# Minibinder variants against [ribosomal protein bS18]-alanine N-acetyltransferase

The target is [ribosomal protein bS18]-alanine N-acetyltransferase from the FCB group.

Target sequence: MIQIQDVVIGLMTPLHLPQVLEIERASYPDPWTQATFMRELNASKIAVTIVAHQDDTVCGYIISWMILEEVHIGNVAVASEYRRHGIGRMMMEWLLEEGIQRGCTFSTLEVRRSNQAAQLMYQNLGFRAVGCRKTYYSEPVEDAIVMLKSL

Starting binder: SEEDFIEAFFAFLRDYEPNPRGEPKVELFLEFALIILYRKYGPGASGTLEDGTIRIDYDIDPDEGRARVYLRNASSKDFSLTVPIEELQ

Co-folded model of the target and the binder:
């Protein structure tokens, strides 16, 4: 049983990558490669990559970019056995607070039109739909909803 | 910083791996590049940024009300983006 108070959020390191890649491959039909993740870790001046973990087990991760005044949320994934325990929300709250500390004043993201659970979570965090990117996703092809939150 | 973004963008382009999820990131970063160039040089600016064989040409045209950026030779691929200038403000 997951005890959410035992979940720790911190910066992703190369030691986390084997488990991050397992989650990535289980979460997306078009997963990032190890090389792609390493590139984000090495771009630490603008990329902010975090994991949620319980002891040595990675529960989820976020890839983001903090450029100018914006926190852009890229990838958000939670391992299937840890979903619906608030871990995605915990990671998002940590990340948005880090953005505030760095001087960011808003956050944006894209989410599949069909992913209503994620959209609801983002709405509960104060994001609002502001646009649409047609055929943004592949496998399957699908529009993205663009969401924005003032920080 | 703006310089940190430009450095990171060229680093990304040098190791660019073509795939469906990579192309949206290219466009996102081209948008940020235009915003940075607009903030630094204002409307009417044009120029070129280079890193090895990778080349980014830009043109912010206030008469047309549009800004353009062309990225050449990111793993032998070219990309372009045109946005209204009001989106850079």
């Amino acid at each position: 049983m997951i005890q959410i108070q035992d979940v720790v959020i911190g910066l992703m390191t190369p030691l986390h990558l084997p488990q991050v890649l397992e989650i990535e491959r289980a979460s997306y039909p078009d997963p990032w490669t190890q090389a792609t993740f390493m590139r984000e870790l090495n771009a630490s001046k603008i990329a902010v990559t975090i994991v949620a973990h319980q002891d040595d087990t990675v529960c989820g991760y976020i890839i983001s970019w903090m450029i100018l005044e914006e926190v852009h949320i890229g990838n958000v994934a939670v391992a299937s056995e840890y979903r619906r325990h608030g871990i995605g929300r915990m990671m998002m709250e940590w990340l948005l607070e880090e953005g505030i500390q760095r001087g960011c004043t808003f956050s944006t993201l894209e989410v599949r039109r069909s992913n209503q659970a994620a959209q609801l979570m983002y709405q509960n965090l104060g994001f609002r739909a502001v646009g649409c990117r047609k055929t943004y996703y592949s496998e399957p092809v699908e529009d993205a909803i663009v969401m924005l939150k003032s920080l | 910083s703006e310089e940190d973004f430009i450095e990171a963008f060229f680093a990304f382009l040098r190791d660019y791996e073509p795939n469906p999820r990579g192309e949206p990131k290219v466009e996102l970063f081209l948008e940020f590049a235009l915003i940075i160039l607009y903030r630094k040089y204002g409307p009417g600016a044009s120029g070129t940024l280079e890193d090895g064989t990778i080349r980014i040409d830009y043109d912010i045209d206030p008469d047309e009300g549009r800004a353009r950026v062309y990225l050449r030779n990111a793993s032998s691929k070219d990309f372009s983006l045109t946005v209204p200038i009001e989106e850079l403000q």

All structures and effects described here are computed, and none has been confirmed by experiment.

## Contacts from the two binder helices

The first mutant, P20F/F29H, alters binder helix 2, where Pro20 grazes target Ser138 and Phe29 rests against target Trp65. In the prediction, it appears to impair binding severely relative to the parent sequence (the best design so far), and no reliable complex forms. A polar histidine may suit Trp65 poorly, although either swap could be responsible.

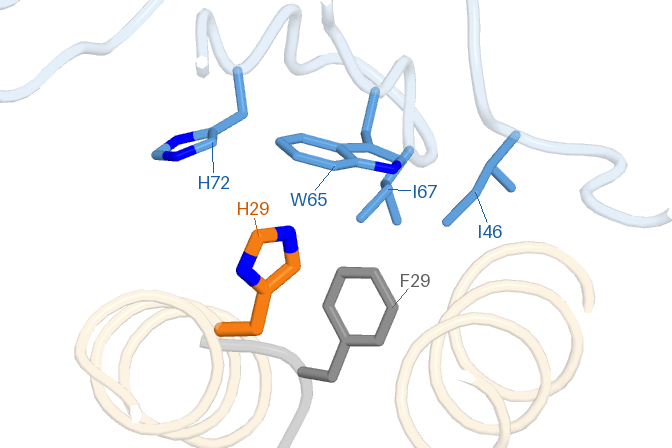
F29H near target Ile46, Trp65, Ile67 and His72, with the old side chain gray, the new one orange and target residues blue. Each close-up shows one of several predicted models, with close polar atoms joined by dashes; the text follows the consensus of the predictions, so the two can differ.

D4G/E31D replaces Asp4, which forms a salt bridge with target Lys45 from helix 1, and Glu31, which lies just within reach of target Arg133. This variant is predicted to bind far less tightly, with no dependable placement. Glycine removes a charge and tends to destabilize helices, while aspartate shortens the reach toward Arg133; both could contribute.

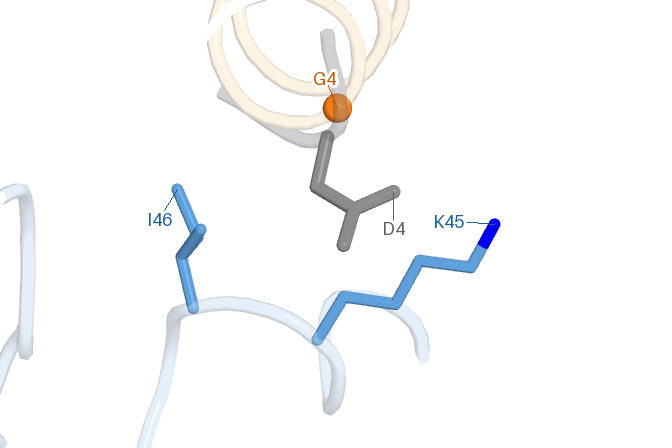
D4G, laid onto the earlier design's pose, near target Lys45 and Ile46.

F5L changes a helix 1 ring that packs against target Ile46 and Ile67. Modeling suggests a large loss of affinity, and the complex becomes uncertain. Leucine is also hydrophobic, so the size or flat shape of phenylalanine probably matters here.

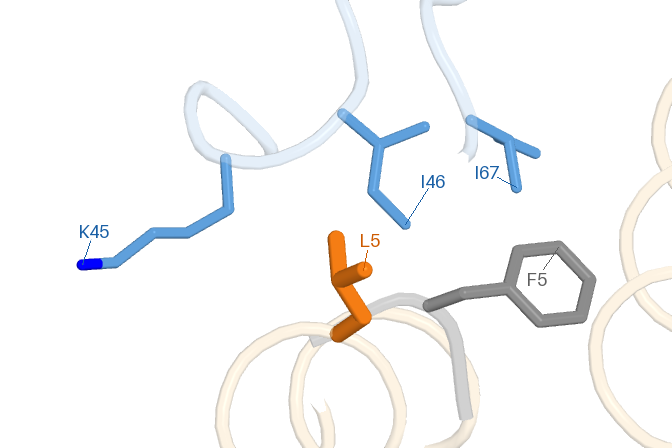
F5L near target Lys45, Ile46 and Ile67.

## The binder loop and the start of helix 2

N19H/S80T alters Asn19 in the loop and Ser80 in strand 4, neither in steady contact with the target. The pair appears to improve predicted binding, and both swaps enter the parent sequence. His19 packs on target Asp30 and hydrogen-bonds to the backbone of target Pro31, while binder Arg21 loses a hydrogen bond to target Asn75. Thr80 makes no steady contact, so His19 is the likelier contributor, though it is not tested alone.

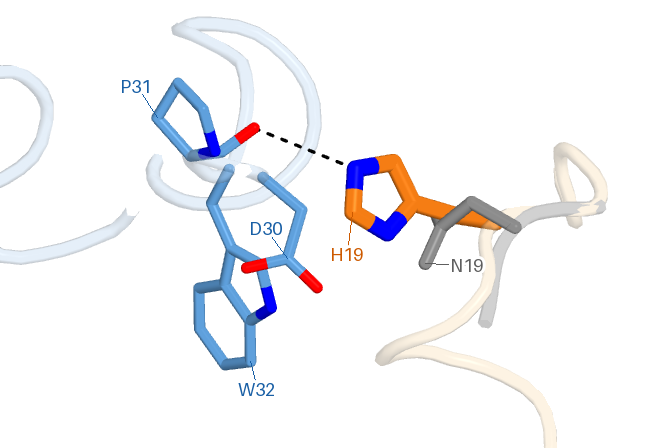
N19H near target Asp30, Pro31 and Trp32.

P24R replaces a helix 2 proline lying against target Tyr136. The mutant is predicted to bind more tightly and is carried forward. Arg24 still packs on Tyr136, and His19 loses its hydrogen bond to target Pro31, so the contacts do not explain the gain. Arginine may simply fit the helix better than proline.

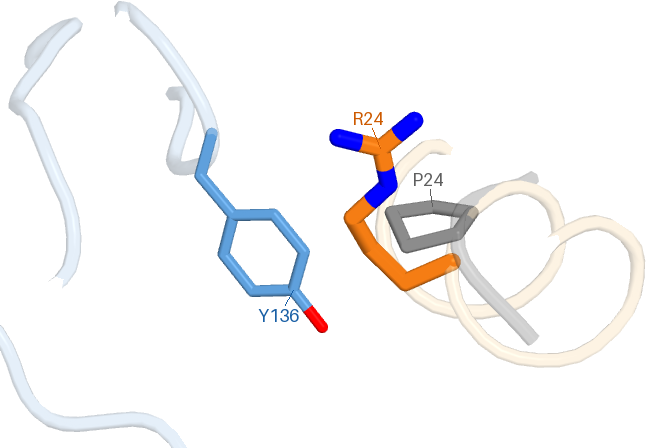
P24R beside target Tyr136.

R21K/R24F removes the arginine on target Tyr136 along with Arg21, which forms a salt bridge with target Glu24, packs on target Tyr28 and Trp32, and hydrogen-bonds to the target Asp30 backbone. Modeled affinity falls steeply, and no convincing complex remains. Lysine may miss interactions that a flat side chain makes with Trp32, or a rigid ring may fit position 24 poorly.

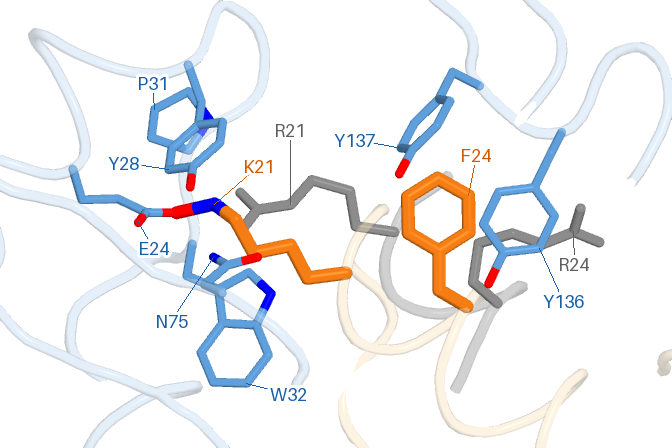
R21K/R24F near target Glu24, Tyr28, Trp32 and Tyr136.

Y16L changes a loop tyrosine with no lasting target contact. The swap appears to impair predicted binding greatly, leaving the binder without a settled position. Interface contacts offer no explanation; the tyrosine may support the binder's own loop.

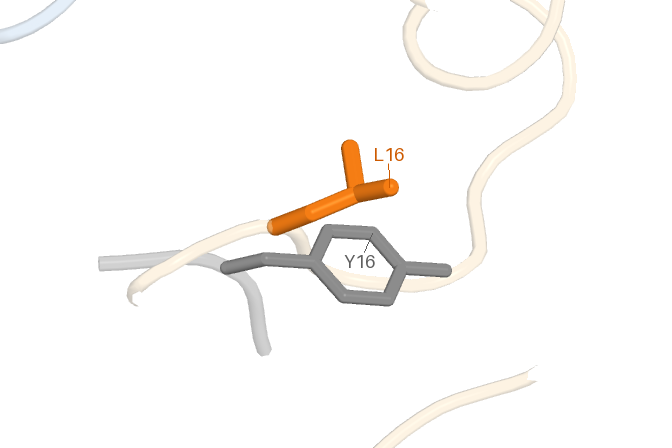
Y16L, with no target residue close enough to be drawn.

## Charged and hydrophobic contacts along helix 2

R39L replaces binder Arg39, the salt-bridge partner of target Glu69. This mutant is expected to bind far more weakly than the parent sequence, and its docking is unreliable. Leucine cannot pair with a carboxylate, which plausibly accounts for the loss.

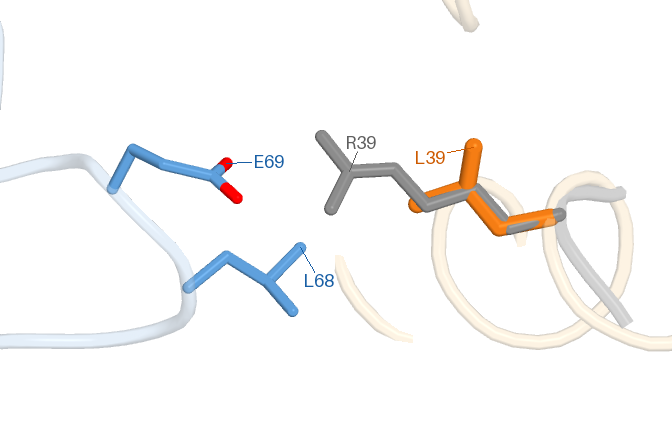
R39L, laid onto the earlier design's pose, near target Leu68 and Glu69.

K25L/F32V alters Lys25, which pairs with target Glu40 and packs on target Trp65, and Phe32, which covers target Ile67, Leu68 and Glu70. Modeling indicates a sharp drop in affinity, with no trustworthy arrangement of the chains. Losing the charge, shrinking the hydrophobic side chain, or both could explain it.

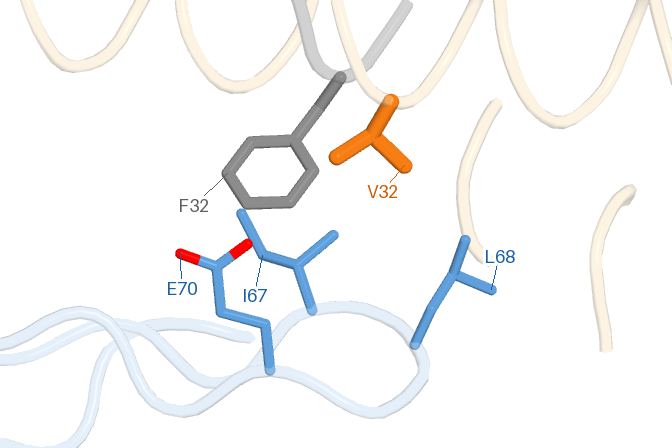
F32V near target Ile67, Leu68 and Glu70.

R39N puts a short, neutral amide in place of the arginine that pairs with target Glu69. It appears to weaken predicted binding greatly. Asn39 makes no steady target contact. With the leucine result, this suggests that the position needs reach and positive charge, and that polarity is insufficient.

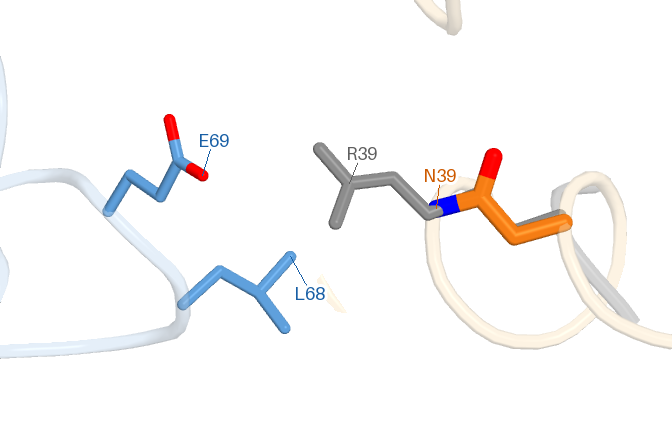
R39N near target Leu68 and Glu69.

R24Y/L28F changes Arg24, on target Tyr136, and Leu28, on target Trp65 and His72. The variant is predicted to bind much less tightly. Tyr24 keeps its packing and adds hydrogen bonds to target His72, Glu110 and Tyr136, and His19 regains its bond to target Pro31. Phe28, however, retains only the His72 contact. The lost Trp65 packing or the bulk of two rings may outweigh the added bonds.

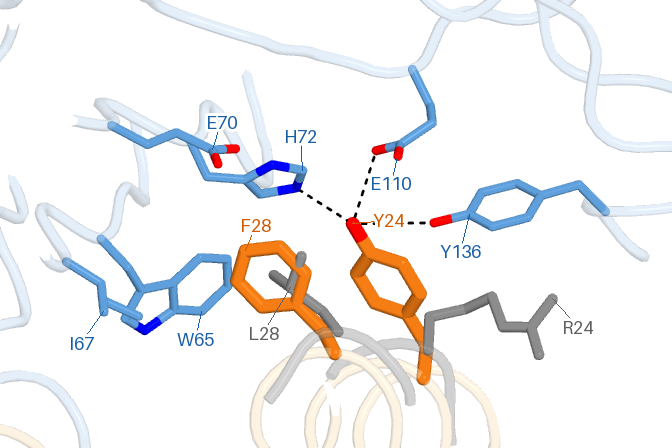
R24Y/L28F near target Trp65, His72, Glu110 and Tyr136.

## Around target Trp32

R21H/G22N replaces Arg21, with its contacts to target Glu24, Tyr28, Asp30 and Trp32, and Gly22, which has no steady partner. Modeling suggests a gain in affinity, and this mutant becomes the parent sequence. His21 gives up the salt bridge but packs on and hydrogen-bonds to Trp32. Asn22 brushes target Thr36, and binder Glu17 gains a hydrogen bond to target Thr33. Either swap might help, the second perhaps by stiffening the helix.

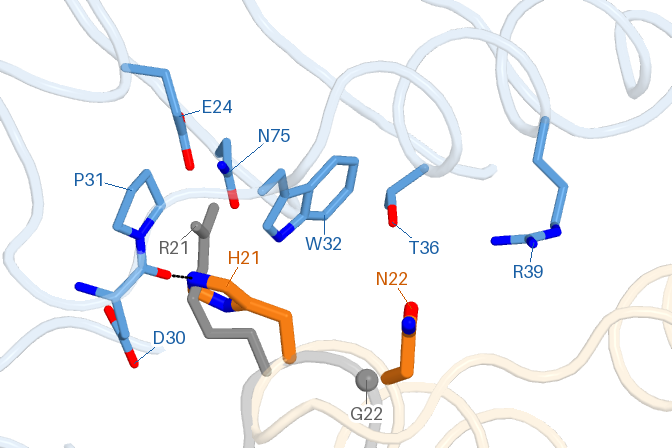
R21H/G22N near target Glu24, Trp32 and Thr36.

H21R/R24K alters His21, on target Trp32, and Arg24, on target Tyr136. It appears to have little effect on predicted binding and is not retained. Arg21 recovers its earlier network, including the salt bridge to target Glu24. Lys24 packs on target Tyr136 and Tyr137 and hydrogen-bonds to the Tyr136 backbone. His19 adds packing on Trp32, while binder Asp15 loses a backbone hydrogen bond to target Arg39. These changes may offset one another.

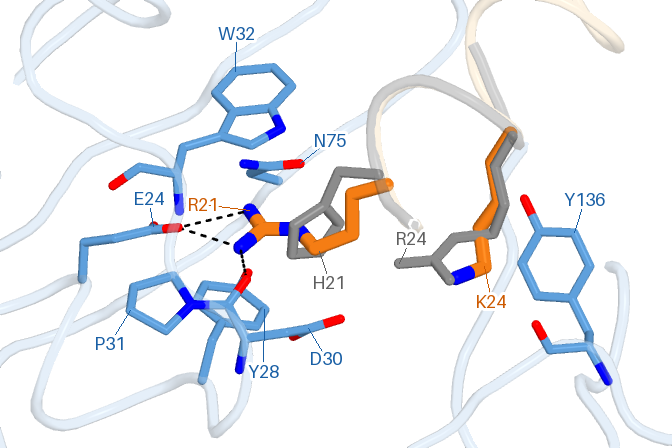
H21R/R24K near target Glu24, Tyr28, Trp32 and Tyr136.

H21R alone again replaces the histidine that bonds to target Trp32. The mutant is predicted to bind about as tightly as the parent sequence, which stays unchanged. Arg21 pairs with target Glu24 and packs on target Tyr28 and Trp32, while binder His19 and Asn22 pick up Trp32 contacts. Since histidine and arginine perform alike, G22N probably supplied the earlier gain.

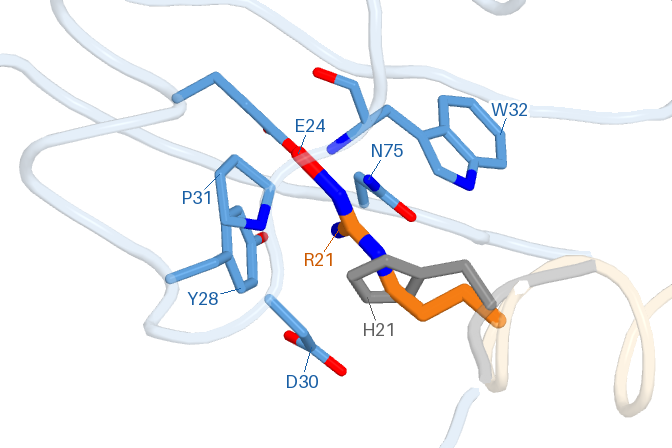
H21R near target Glu24, Tyr28 and Trp32.

## Around target Glu40

R24K/K25R exchanges two basic residues: Arg24 on target Tyr136, and Lys25 on target Glu40 and Trp65. Modeled affinity declines, and the parent sequence stands. Both positions keep their partners, and binder Phe32 adds packing on target Leu68, but Arg25 sits close to target Arg39. Because R24K looked harmless alongside H21R, repulsion at position 25 is a plausible cause.

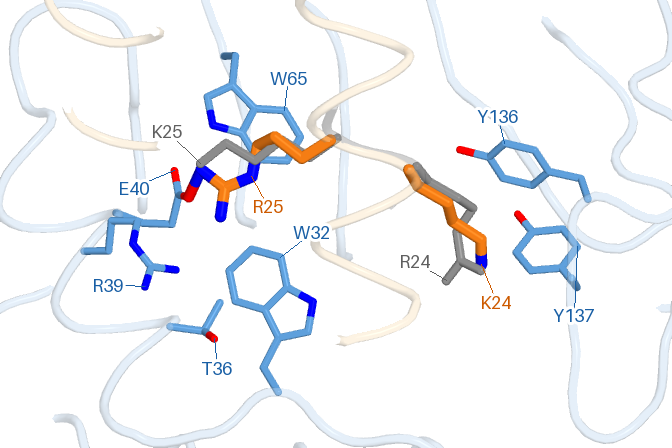
R24K/K25R near target Arg39, Glu40, Trp65 and Tyr136.

K25R/E31Q changes the same lysine, paired with target Glu40, and Glu31, which now forms a salt bridge with target Arg133. The pair appears to impair predicted binding and is set aside. Arg25 keeps Glu40 and Trp65, and binder Glu7 gains a salt bridge to target Lys45, but Gln31 only skims Arg133. The lost charge pair may matter, as may K25R, which is common to both weaker mutants but shows no evident repulsion here.

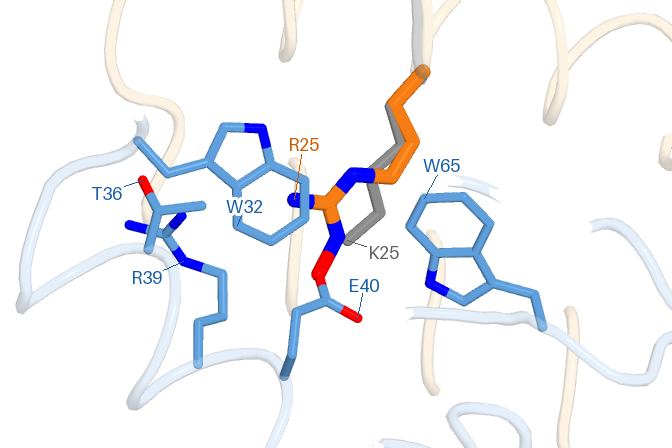
K25R near target Arg39, Glu40 and Trp65.

## The interface as a whole

The best design carries N19H/R21H/G22N/P24R/S80T. It forms a confidently modeled complex and is predicted to bind far better than the starting binder.

Final binder: SEEDFIEAFFAFLRDYEPHPHNERKVELFLEFALIILYRKYGPGASGTLEDGTIRIDYDIDPDEGRARVYLRNASSKDFTLTVPIEELQ

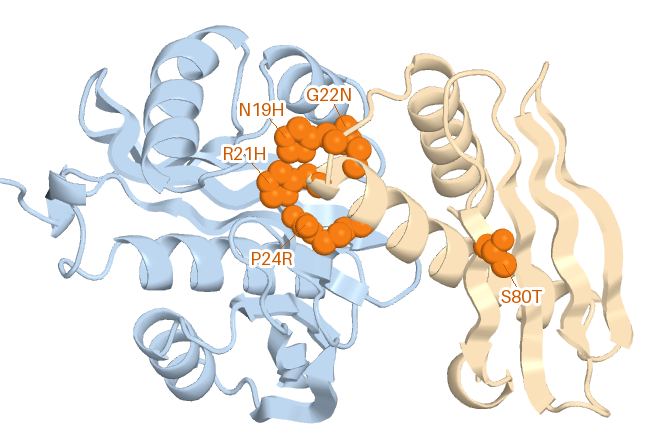
The final complex, with the target pale blue, the binder pale orange and side chains that differ from the start shown as orange spheres.

The predictions favor a hydrophobic center over target Ile46, Trp65, Ile67 and Leu68, supplied by binder Phe5, Leu28, Phe29 and Phe32, with Ile35 and Ile36 alongside. Around it they favor complementary charges: binder Asp4, Lys25, Glu31 and Arg39 face target Lys45, Glu40, Arg133 and Glu69, respectively. Phe5 and binder Arg39 have the firmest support, since each is tested alone.

Near target Asp30 and Trp32, the preferred binder has histidine at 19, histidine or arginine at 21, and asparagine rather than glycine at 22. A long basic side chain at 24 suits target Tyr136.

The predictions argue against leucine at binder positions 5 and 16, and against a neutral residue at 39. On the weaker evidence of paired swaps, they also disfavor aromatic rings at 24, arginine at 25, and smaller or more polar residues in the hydrophobic center.